Student: Which surface of the target, a DGC domain-containing protein from Thermodesulfitimonas autotrophica, does this nanobody cover?

Target sequence: MEKQDGHRVAIFTCAGGSNTGQTANAAGVKLAQAGLGYLACLAGVGAGAENTLKKLAQAQKVVVIDGCPVACAKGMLEKAGVKVDCHVEVMALGVKKDLGVLVPDPAAVARVCEAVKEEMERRGSKAE

Starting nanobody: EVQLVESGGGLVQAGGSLRLSCVASGITLGNGHLAWYRQPPGNERDWVATILGRRTFYADSVKGRFTVSRDNAKNTLYLQMNSLEPEDTATYYCWDRNANIWGQGTLVTVSS

A model of the two together, with the target as the first chain:
Amino acid sequence: MEKQDGHRVAIFTCAGGSNTGQTANAAGVKLAQAGLGYLACLAGVGAGAENTLKKLAQAQKVVVIDGCPVACAKGMLEKAGVKVDCHVEVMALGVKKDLGVLVPDPAAVARVCEAVKEEMERRGSKAE
Amino acid sequence: EVQLVESGGGLVQAGGSLRLSCVASGITLGNGHLAWYRQPPGNERDWVATILGRRTFYADSVKGRFTVSRDNAKNTLYLQMNSLEPEDTATYYCWDRNANIWGQGTLVTVSS
């Protein structure tokens, strides 16, 4: 019950049809399981889903992990009027797109998680 | 200089109403992510209500009793509080999440 105590950080990921999109999602899952935030539903933002938006309405910080420079997840949040506090792009960390391979490389996932933690640490001295 | 200034707090009897105002200066509130939080005495700051674009969202404890609204012409965020209960006693803060700016707070005391 209650979500207001446990999740001040909403984590959104690209879940596109590429290894870099799948890497973004896998990193978001790991970060949420580690307790850094909750994994939010990007599709719910696009669809205007009430429960998704109500949870987002309580978020203090918004983290977005995109797979590629198109930055679709960031763009959807901005369209909804929500500033993105931490944006990490998988390809910018040196992860190449690999046609025909969707399963993310664990090393790439770890690099993305580290990049997010570093960015949040830089900002997080005043999270509240 | 950018600031948010709350007003309208005070002492009210249970069952009563208050309207809080949050006036912005140095920024335009627009259709961004704007919220009310409250801090009861001796407790942590709790989410109360958010207006995001044209949608409004409320904590379960205040739903049906409180209404958040925005007047862009006056650059002001409002919280209409009806059917007040002693548990609503708190310092109320407005927050522009996108600019990450908090107001100074206004105290609401609800007597039984």

Tutor: It covers the target's helix from Glu50 to Gln58, the loop containing Gln60, and a stretch from Gly81 to Asp85. Numbering is sequential along each chain, without an antibody scheme. All structures and outcomes here are computed, not measured.

Student: In the binder's CDR2, Phe57 lies against target Glu50, Leu53, Lys54 and Ala57. What does p.Phe57Leu do?

Tutor: It ranks better and becomes the parent sequence. Leucine keeps target Leu53 and Lys54, and binder Lys63 replaces Arg55 as the salt-bridge partner of target Glu50. A smaller hydrophobic side chain may fit this helix more comfortably.

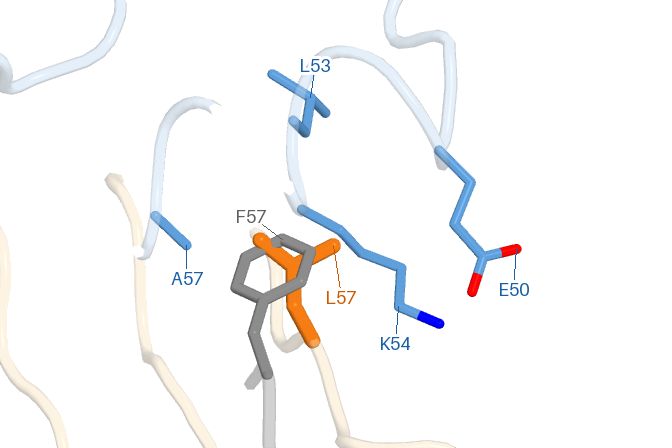
The mutation p.Phe57Leu beside target Glu50, Leu53, Lys54 and Ala57, with the old side chain gray, the new one orange and target residues blue. Only one of the repeated predictions is pictured each time, with dashes for its possible hydrogen bonds; a bond that most other predictions lack is treated as absent in the text.

Student: And p.Arg55Gln + p.Tyr58Asp? Binder Arg55 rests against target Gly48 and Leu53, while framework-adjacent Tyr58 hydrogen-bonds through its backbone to target Lys54.

Tutor: The variant ranks worse, so the parent stays. Asp58 retains the backbone bond, but Gln55 only grazes arginine's partners. Its shorter reach may matter, though either mutation could be responsible.

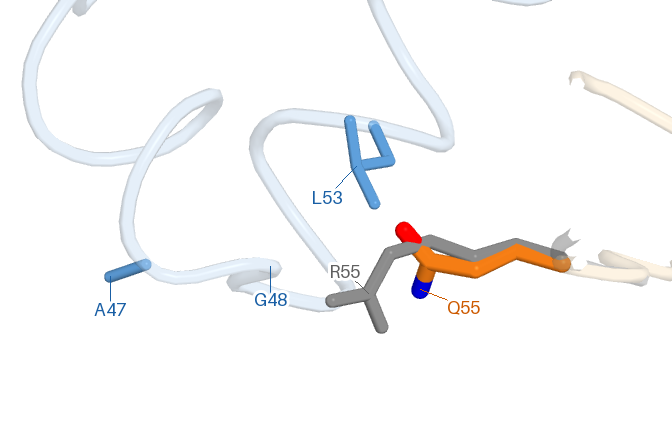
The mutation p.Arg55Gln near target Gly48 and Leu53.

Student: What about p.Tyr58Met + p.Arg97Lys? Besides Tyr58, this replaces a CDR3 arginine that touches target Val62, bonds to the Lys83 backbone and forms a salt bridge with Asp85.

Tutor: That is a large predicted loss, with no reliable placement of the binder. Lysine keeps the charge but lacks arginine's broad hydrogen-bonding group, a plausible cause that cannot be separated from the methionine.

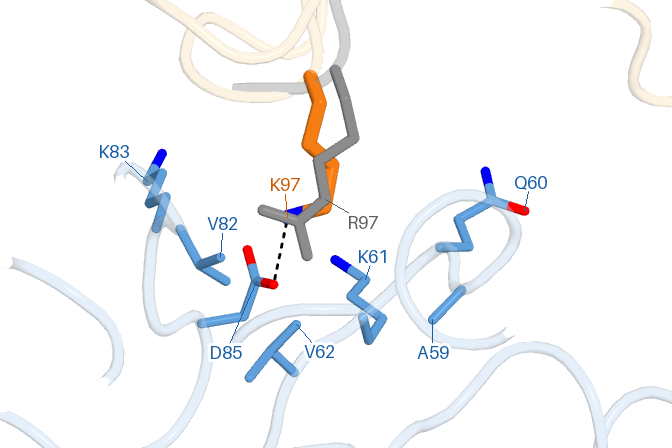
The mutation p.Arg97Lys near target Val62, Lys83 and Asp85.

Student: In CDR1, His33 touches target Ala57 and bonds to its backbone. How does p.His33Asp + p.Arg55Leu fare, with the arginine against target Gly48 and Leu53 also replaced?

Tutor: It is predicted to bind more weakly. Asp33 finds no lasting partner, and Leu55 just brushes target Leu53. A carboxylate probably suits the nearby backbone oxygens poorly, but both positions lose contact.

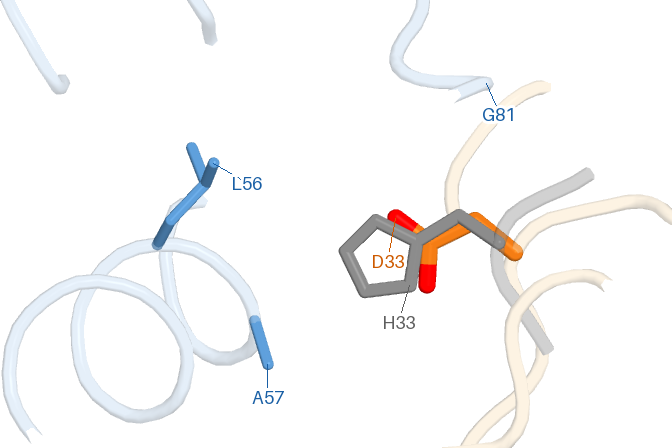
The mutation p.His33Asp near target Leu56, Ala57 and Gly81.

Student: Binder Tyr58 reaches target Lys54 through its backbone. What happens with p.Tyr58Phe alone?

Tutor: The ranking is essentially unchanged, and the parent keeps tyrosine. The backbone bond survives, so the hydroxyl appears dispensable.

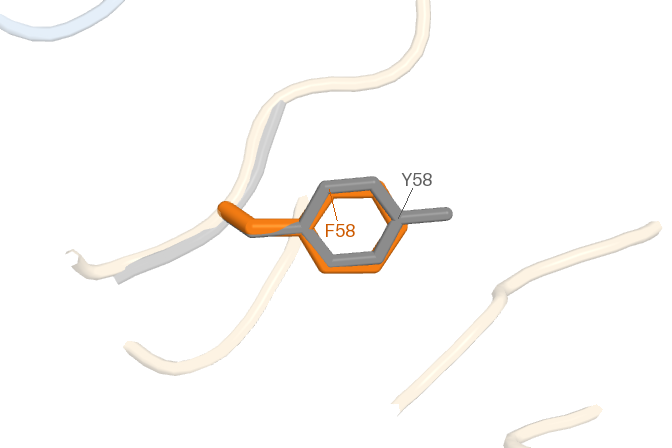
The mutation p.Tyr58Phe, with no target residue close enough to draw.

Student: And p.Asn100Asp, where CDR3 just skims target Gln60?

Tutor: It ranks about the same and is not kept. Aspartate makes no persistent contact, suggesting that this peripheral position contributes little.

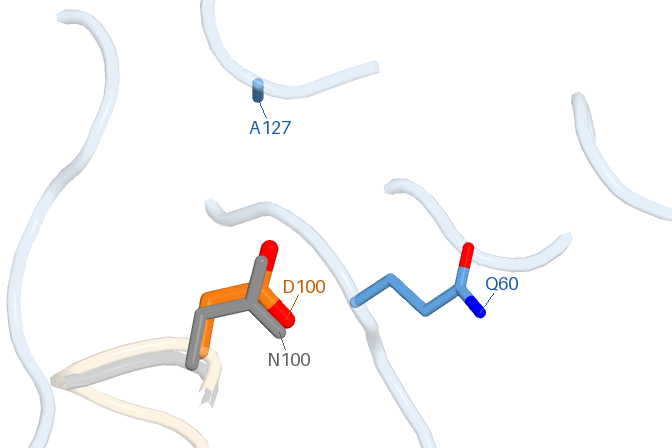
The mutation p.Asn100Asp near target Gln60 and Ala127.

Student: What does p.Arg97Leu do, given the arginine's contacts with target Val62, Lys83 and Asp85?

Tutor: It ranks far worse, and the binder's position becomes uncertain. Leucine offers neither a charge for target Asp85 nor side-chain hydrogen bonds. This single mutation suggests that Arg97 anchors the interface.

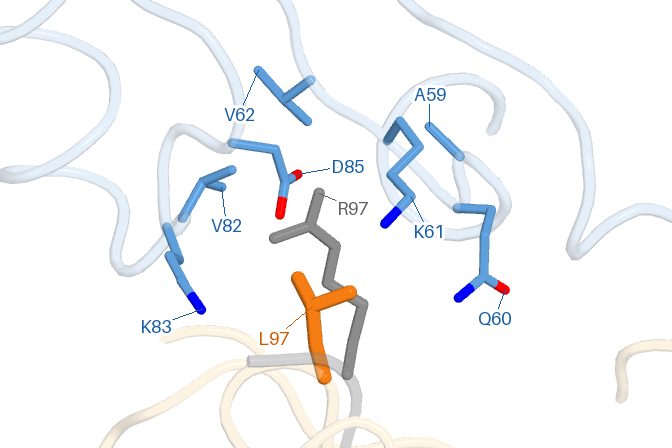
The mutation p.Arg97Leu, laid onto the parent's pose, near target Val62, Lys83 and Asp85.

Student: Binder Gly32 in CDR1 and Gly53 in CDR2 lightly touch target Gly81 and Ala80, respectively. How about p.Gly32Ser + p.Gly53Arg?

Tutor: A predicted gain makes this the parent sequence. Ser32 bonds to the backbone of target Ala80 and Gly81. Arg53 bonds to the backbone of target Glu78 and Lys79 and lies along Ala80 and Gly81, while binder Arg55 gains a bond to the target's Gly48 backbone. Helix ends expose carbonyl oxygens, which probably welcome these new donors, though the two mutations share the credit.

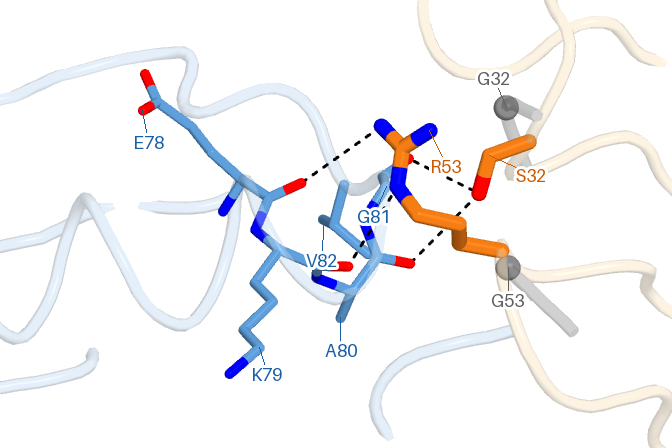
The mutations p.Gly32Ser + p.Gly53Arg beside target Glu78, Lys79, Ala80 and Gly81.

Student: Thr50, in CDR2, sits against target Ala57. What comes of p.Thr50Lys?

Tutor: It is expected to hurt badly, and no dependable complex emerges. There is probably too little room against the helix for a long, charged side chain.

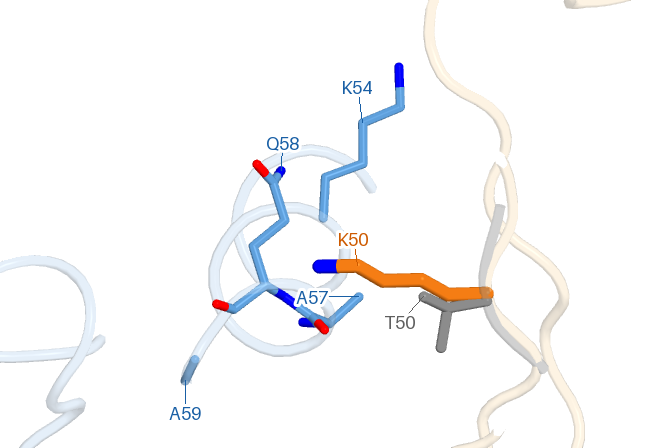
The mutation p.Thr50Lys, laid onto the parent's pose, near target Lys54, Ala57 and Gln58.

Student: In CDR3, Asn98 bonds to the backbone of target Gly81 and Lys83 and rests on Lys83. What about p.Asn98Trp?

Tutor: That ranks worse. Tryptophan adds contact with target Val82 but loses the side-chain bond to Lys83, and binder Arg53 loses its backbone bond to target Ala80. The bulky ring may disturb neighbors that a compact amide accommodates.

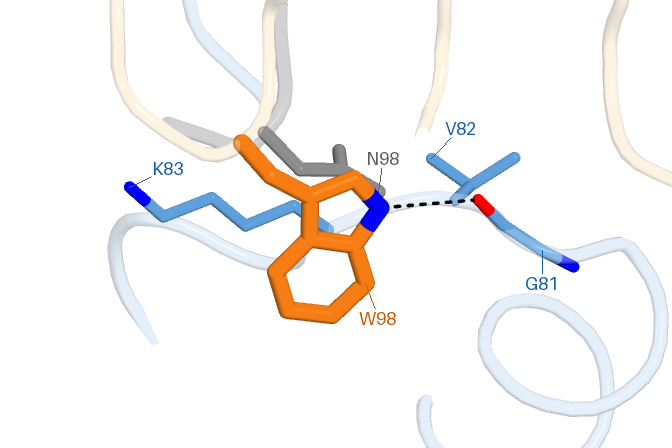
The mutation p.Asn98Trp beside target Gly81, Val82 and Lys83.

Student: And p.Leu52Ile + p.Arg55Phe? Both CDR2 residues touch target Leu53, and Arg55 also bonds to the Gly48 backbone.

Tutor: The variant is predicted to bind much more weakly. Ile52 makes only glancing contacts, and Phe55 lies against target Gly48 and Leu53 without the hydrogen bond. Binder Ser32 also lets go of target Gly81. Altered branching, the missing donor or both may unsettle the fit.

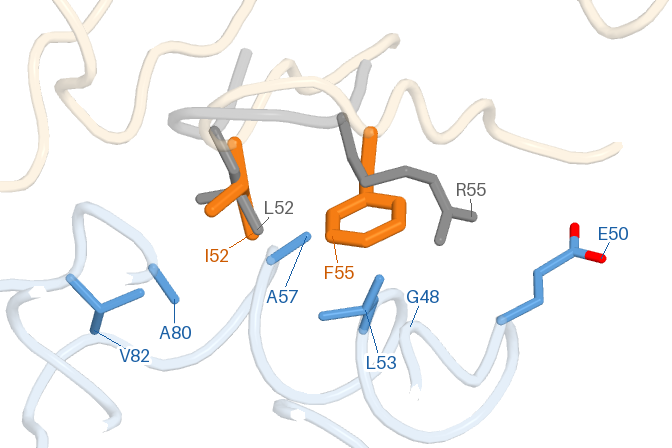
The mutations p.Leu52Ile + p.Arg55Phe near target Gly48, Leu53, Ala57 and Val82.

Student: How does p.Arg55Lys + p.Leu57Ser compare? Arg55 has those same partners, and Leu57 covers target Leu53 and Lys54.

Tutor: It ranks far worse, with no trustworthy binding arrangement. Serine would leave the helix's hydrophobic patch less covered, and lysine may not reproduce arginine's bond. Their effects cannot be told apart.

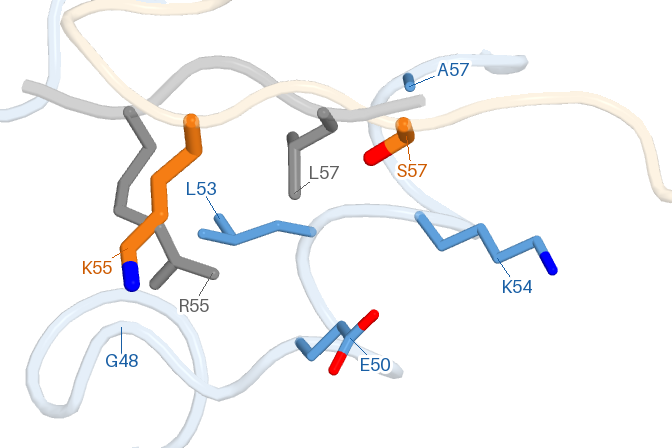
The mutations p.Arg55Lys + p.Leu57Ser near target Gly48, Leu53 and Lys54.

Student: What about p.Tyr58Asp + p.Arg97Glu? Tyr58 has its backbone bond to target Lys54, and Arg97 now engages target Gln60, Val62, Lys83 and Asp85.

Tutor: The predicted loss is large, and the binder cannot be placed with confidence. Glutamate would face target Asp85 with a like charge, a likely source of repulsion, although Asp58 may contribute.

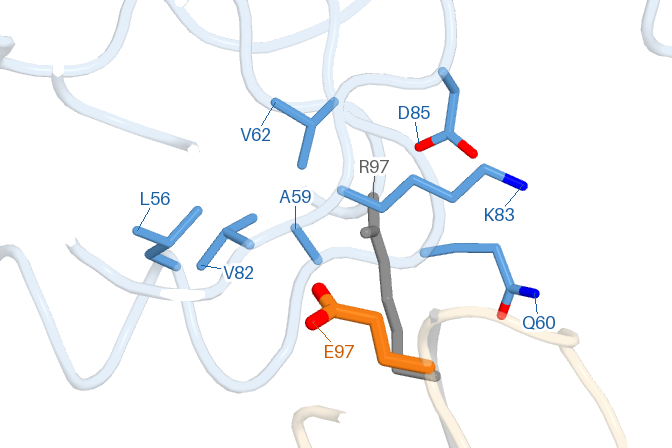
The mutation p.Arg97Glu, laid onto the parent's pose, near target Gln60, Lys83 and Asp85.

Student: Binder Arg53 bonds to the backbone of target Glu78 through Ala80, and Trp95 in CDR3 leans on target Gln60. What does p.Arg53Val + p.Trp95Tyr do?

Tutor: It is expected to hurt. Val53 still touches target Ala80 but makes no hydrogen bonds, and Tyr95 scarcely reaches Gln60. Either smaller side chain could account for the decline.

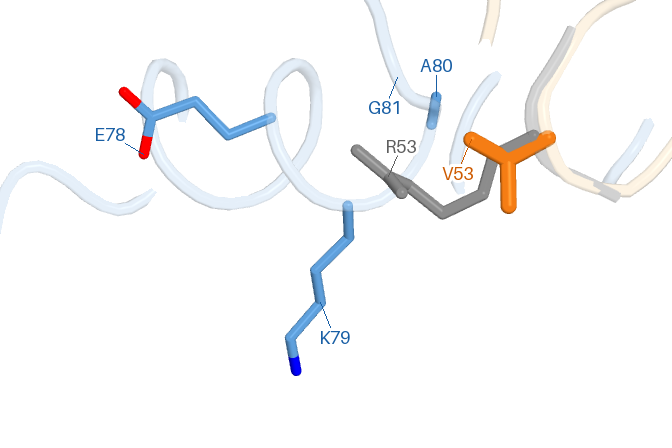
The mutation p.Arg53Val near target Glu78, Lys79, Ala80 and Gly81.

Student: And p.Leu57Phe + p.Arg97Gln, replacing the leucine on target Leu53 and Lys54 and the arginine paired with target Asp85?

Tutor: This ranks far worse. Phe57 regains target Ala57, while Gln97 bonds to the target's Lys83 backbone but loses Gln60, Val62 and the salt bridge. Both probably cost something, since phenylalanine ranks below leucine in the earlier comparison and glutamine has no charge.

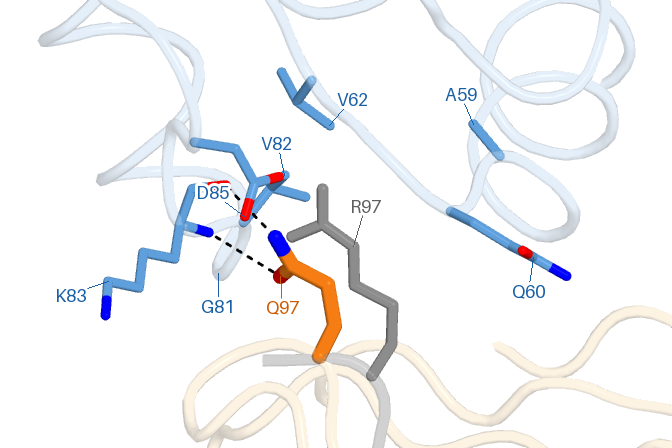
The mutation p.Arg97Gln near target Gln60, Val62, Lys83 and Asp85.

Student: Binder Ser32 bonds to the backbone of target Ala80 and Gly81. How does p.Ser32Asp fare?

Tutor: It is predicted to bind more weakly. Aspartate still touches target Gly81, but those bonds disappear. Unlike a hydroxyl, a carboxylate cannot donate to carbonyl oxygens, and it may be repelled by them.

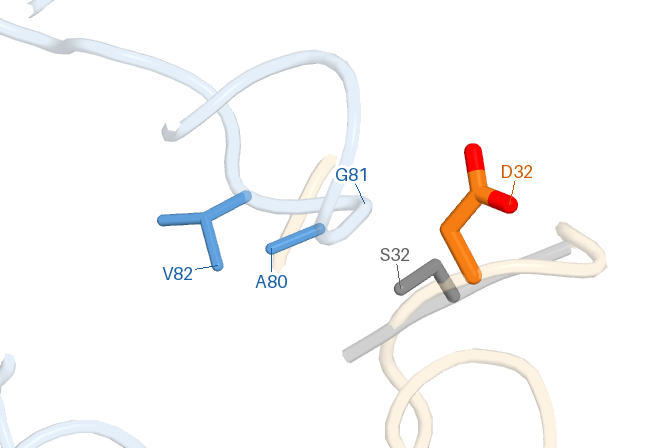
The mutation p.Ser32Asp beside target Ala80, Gly81 and Val82.

Student: What about p.His33Pro + p.Thr50Ser? Both binder residues touch target Ala57, and His33 also bonds to its backbone and contacts Val82.

Tutor: The variant ranks better and is carried forward. Pro33 nestles against target Gly81 and Val82, Ser50 only brushes Ala57, and binder Arg97 gains a bond to the target's Ala59 backbone. Smaller side chains may let the binder settle differently. However, His33's bond is gone, as are those from Ser32 to target Gly81 and Arg53 to target Glu78, so the contacts do not fully explain the result or single out either mutation.

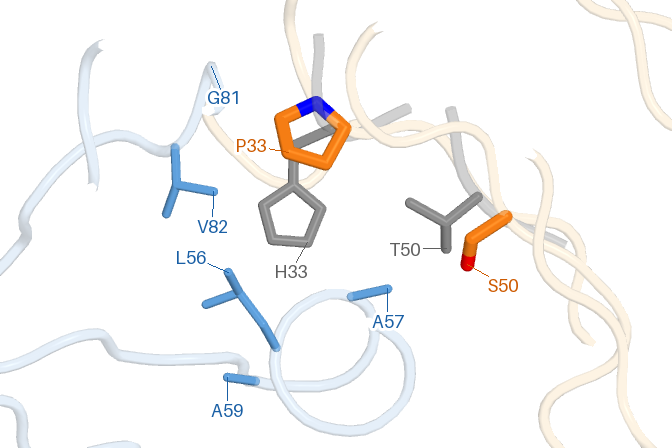
The mutations p.His33Pro + p.Thr50Ser near target Ala57, Gly81 and Val82.

Student: With Ser50 grazing target Ala57, and Arg97 holding target Ala59, Gln60, Lys83 and Asp85, what does p.Ser50Ile + p.Arg97Gly do?

Tutor: It brings a large predicted loss and no credible docked structure. Glycine removes the side chain behind the salt bridge, which is probably enough, and isoleucine may also crowd the helix.

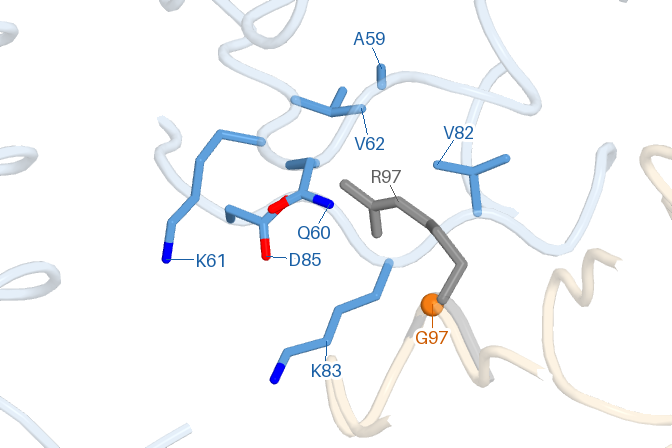
The mutation p.Arg97Gly, laid onto the parent's pose, near target Ala59, Gln60, Lys83 and Asp85.

Student: And p.Trp95Gln + p.Asn98Gln? Trp95 rests on target Gln60, and Asn98 bonds to the backbone of target Gly81 and Lys83.

Tutor: It ranks far worse, leaving the binding mode unresolved. Gln95 lacks the broad ring, and Gln98's extra carbon may misplace its amide. Neither mutation is isolated here.

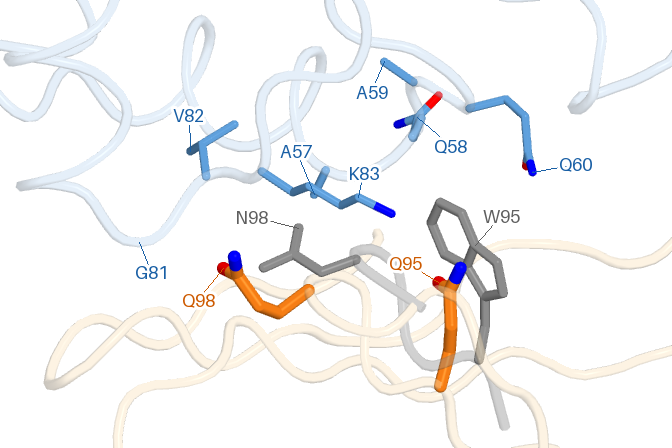
The mutations p.Trp95Gln + p.Asn98Gln near target Gln60, Gly81 and Lys83.

Student: Which design is best overall?

Tutor: The one carrying p.Gly32Ser + p.His33Pro + p.Thr50Ser + p.Gly53Arg + p.Phe57Leu. It ranks far better than the start, with a confidently predicted interface.

Final sequence: EVQLVESGGGLVQAGGSLRLSCVASGITLGNSPLAWYRQPPGNERDWVASILRRRTLYADSVKGRFTVSRDNAKNTLYLQMNSLEPEDTATYYCWDRNANIWGQGTLVTVSS

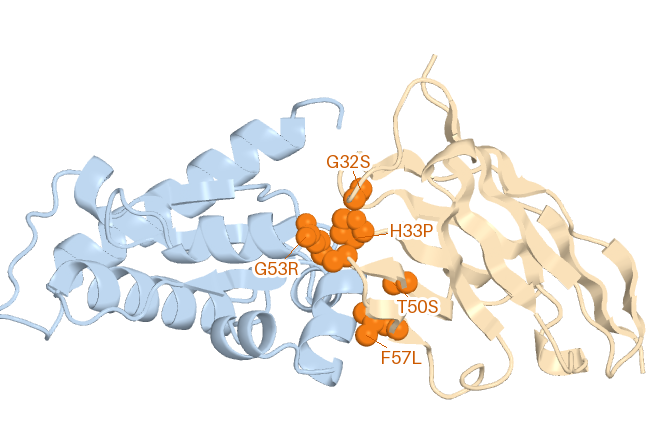
The final complex, with the target pale blue, the binder pale orange and side chains that differ from the start as orange spheres.

Student: So what does this target want from a binder?

Tutor: The predictions most clearly favor arginine at binder position 97, pairing with target Asp85 and bonding to nearby backbone. Every variant replacing it ranks far worse, even the one with lysine. They also favor hydrogen-bond donors toward the target's exposed backbone: Asn98 for Gly81 and Lys83, Arg53 for Lys79 and Arg55 for Gly48.

For packing, they favor binder Leu52 and Leu57 over target Leu53, Trp95 against target Gln60, and compact Pro33 and Ser50, although most of that evidence comes from paired mutations. In the framework, Trp47 rests on the target helix, and Asp60 and Lys63 form salt bridges with target Lys54 and Glu50, but their importance is untested.

The predictions argue against a long, charged side chain at binder position 50, a bulky ring at 98 and an acid at 32, and probably against an acid at 33 too.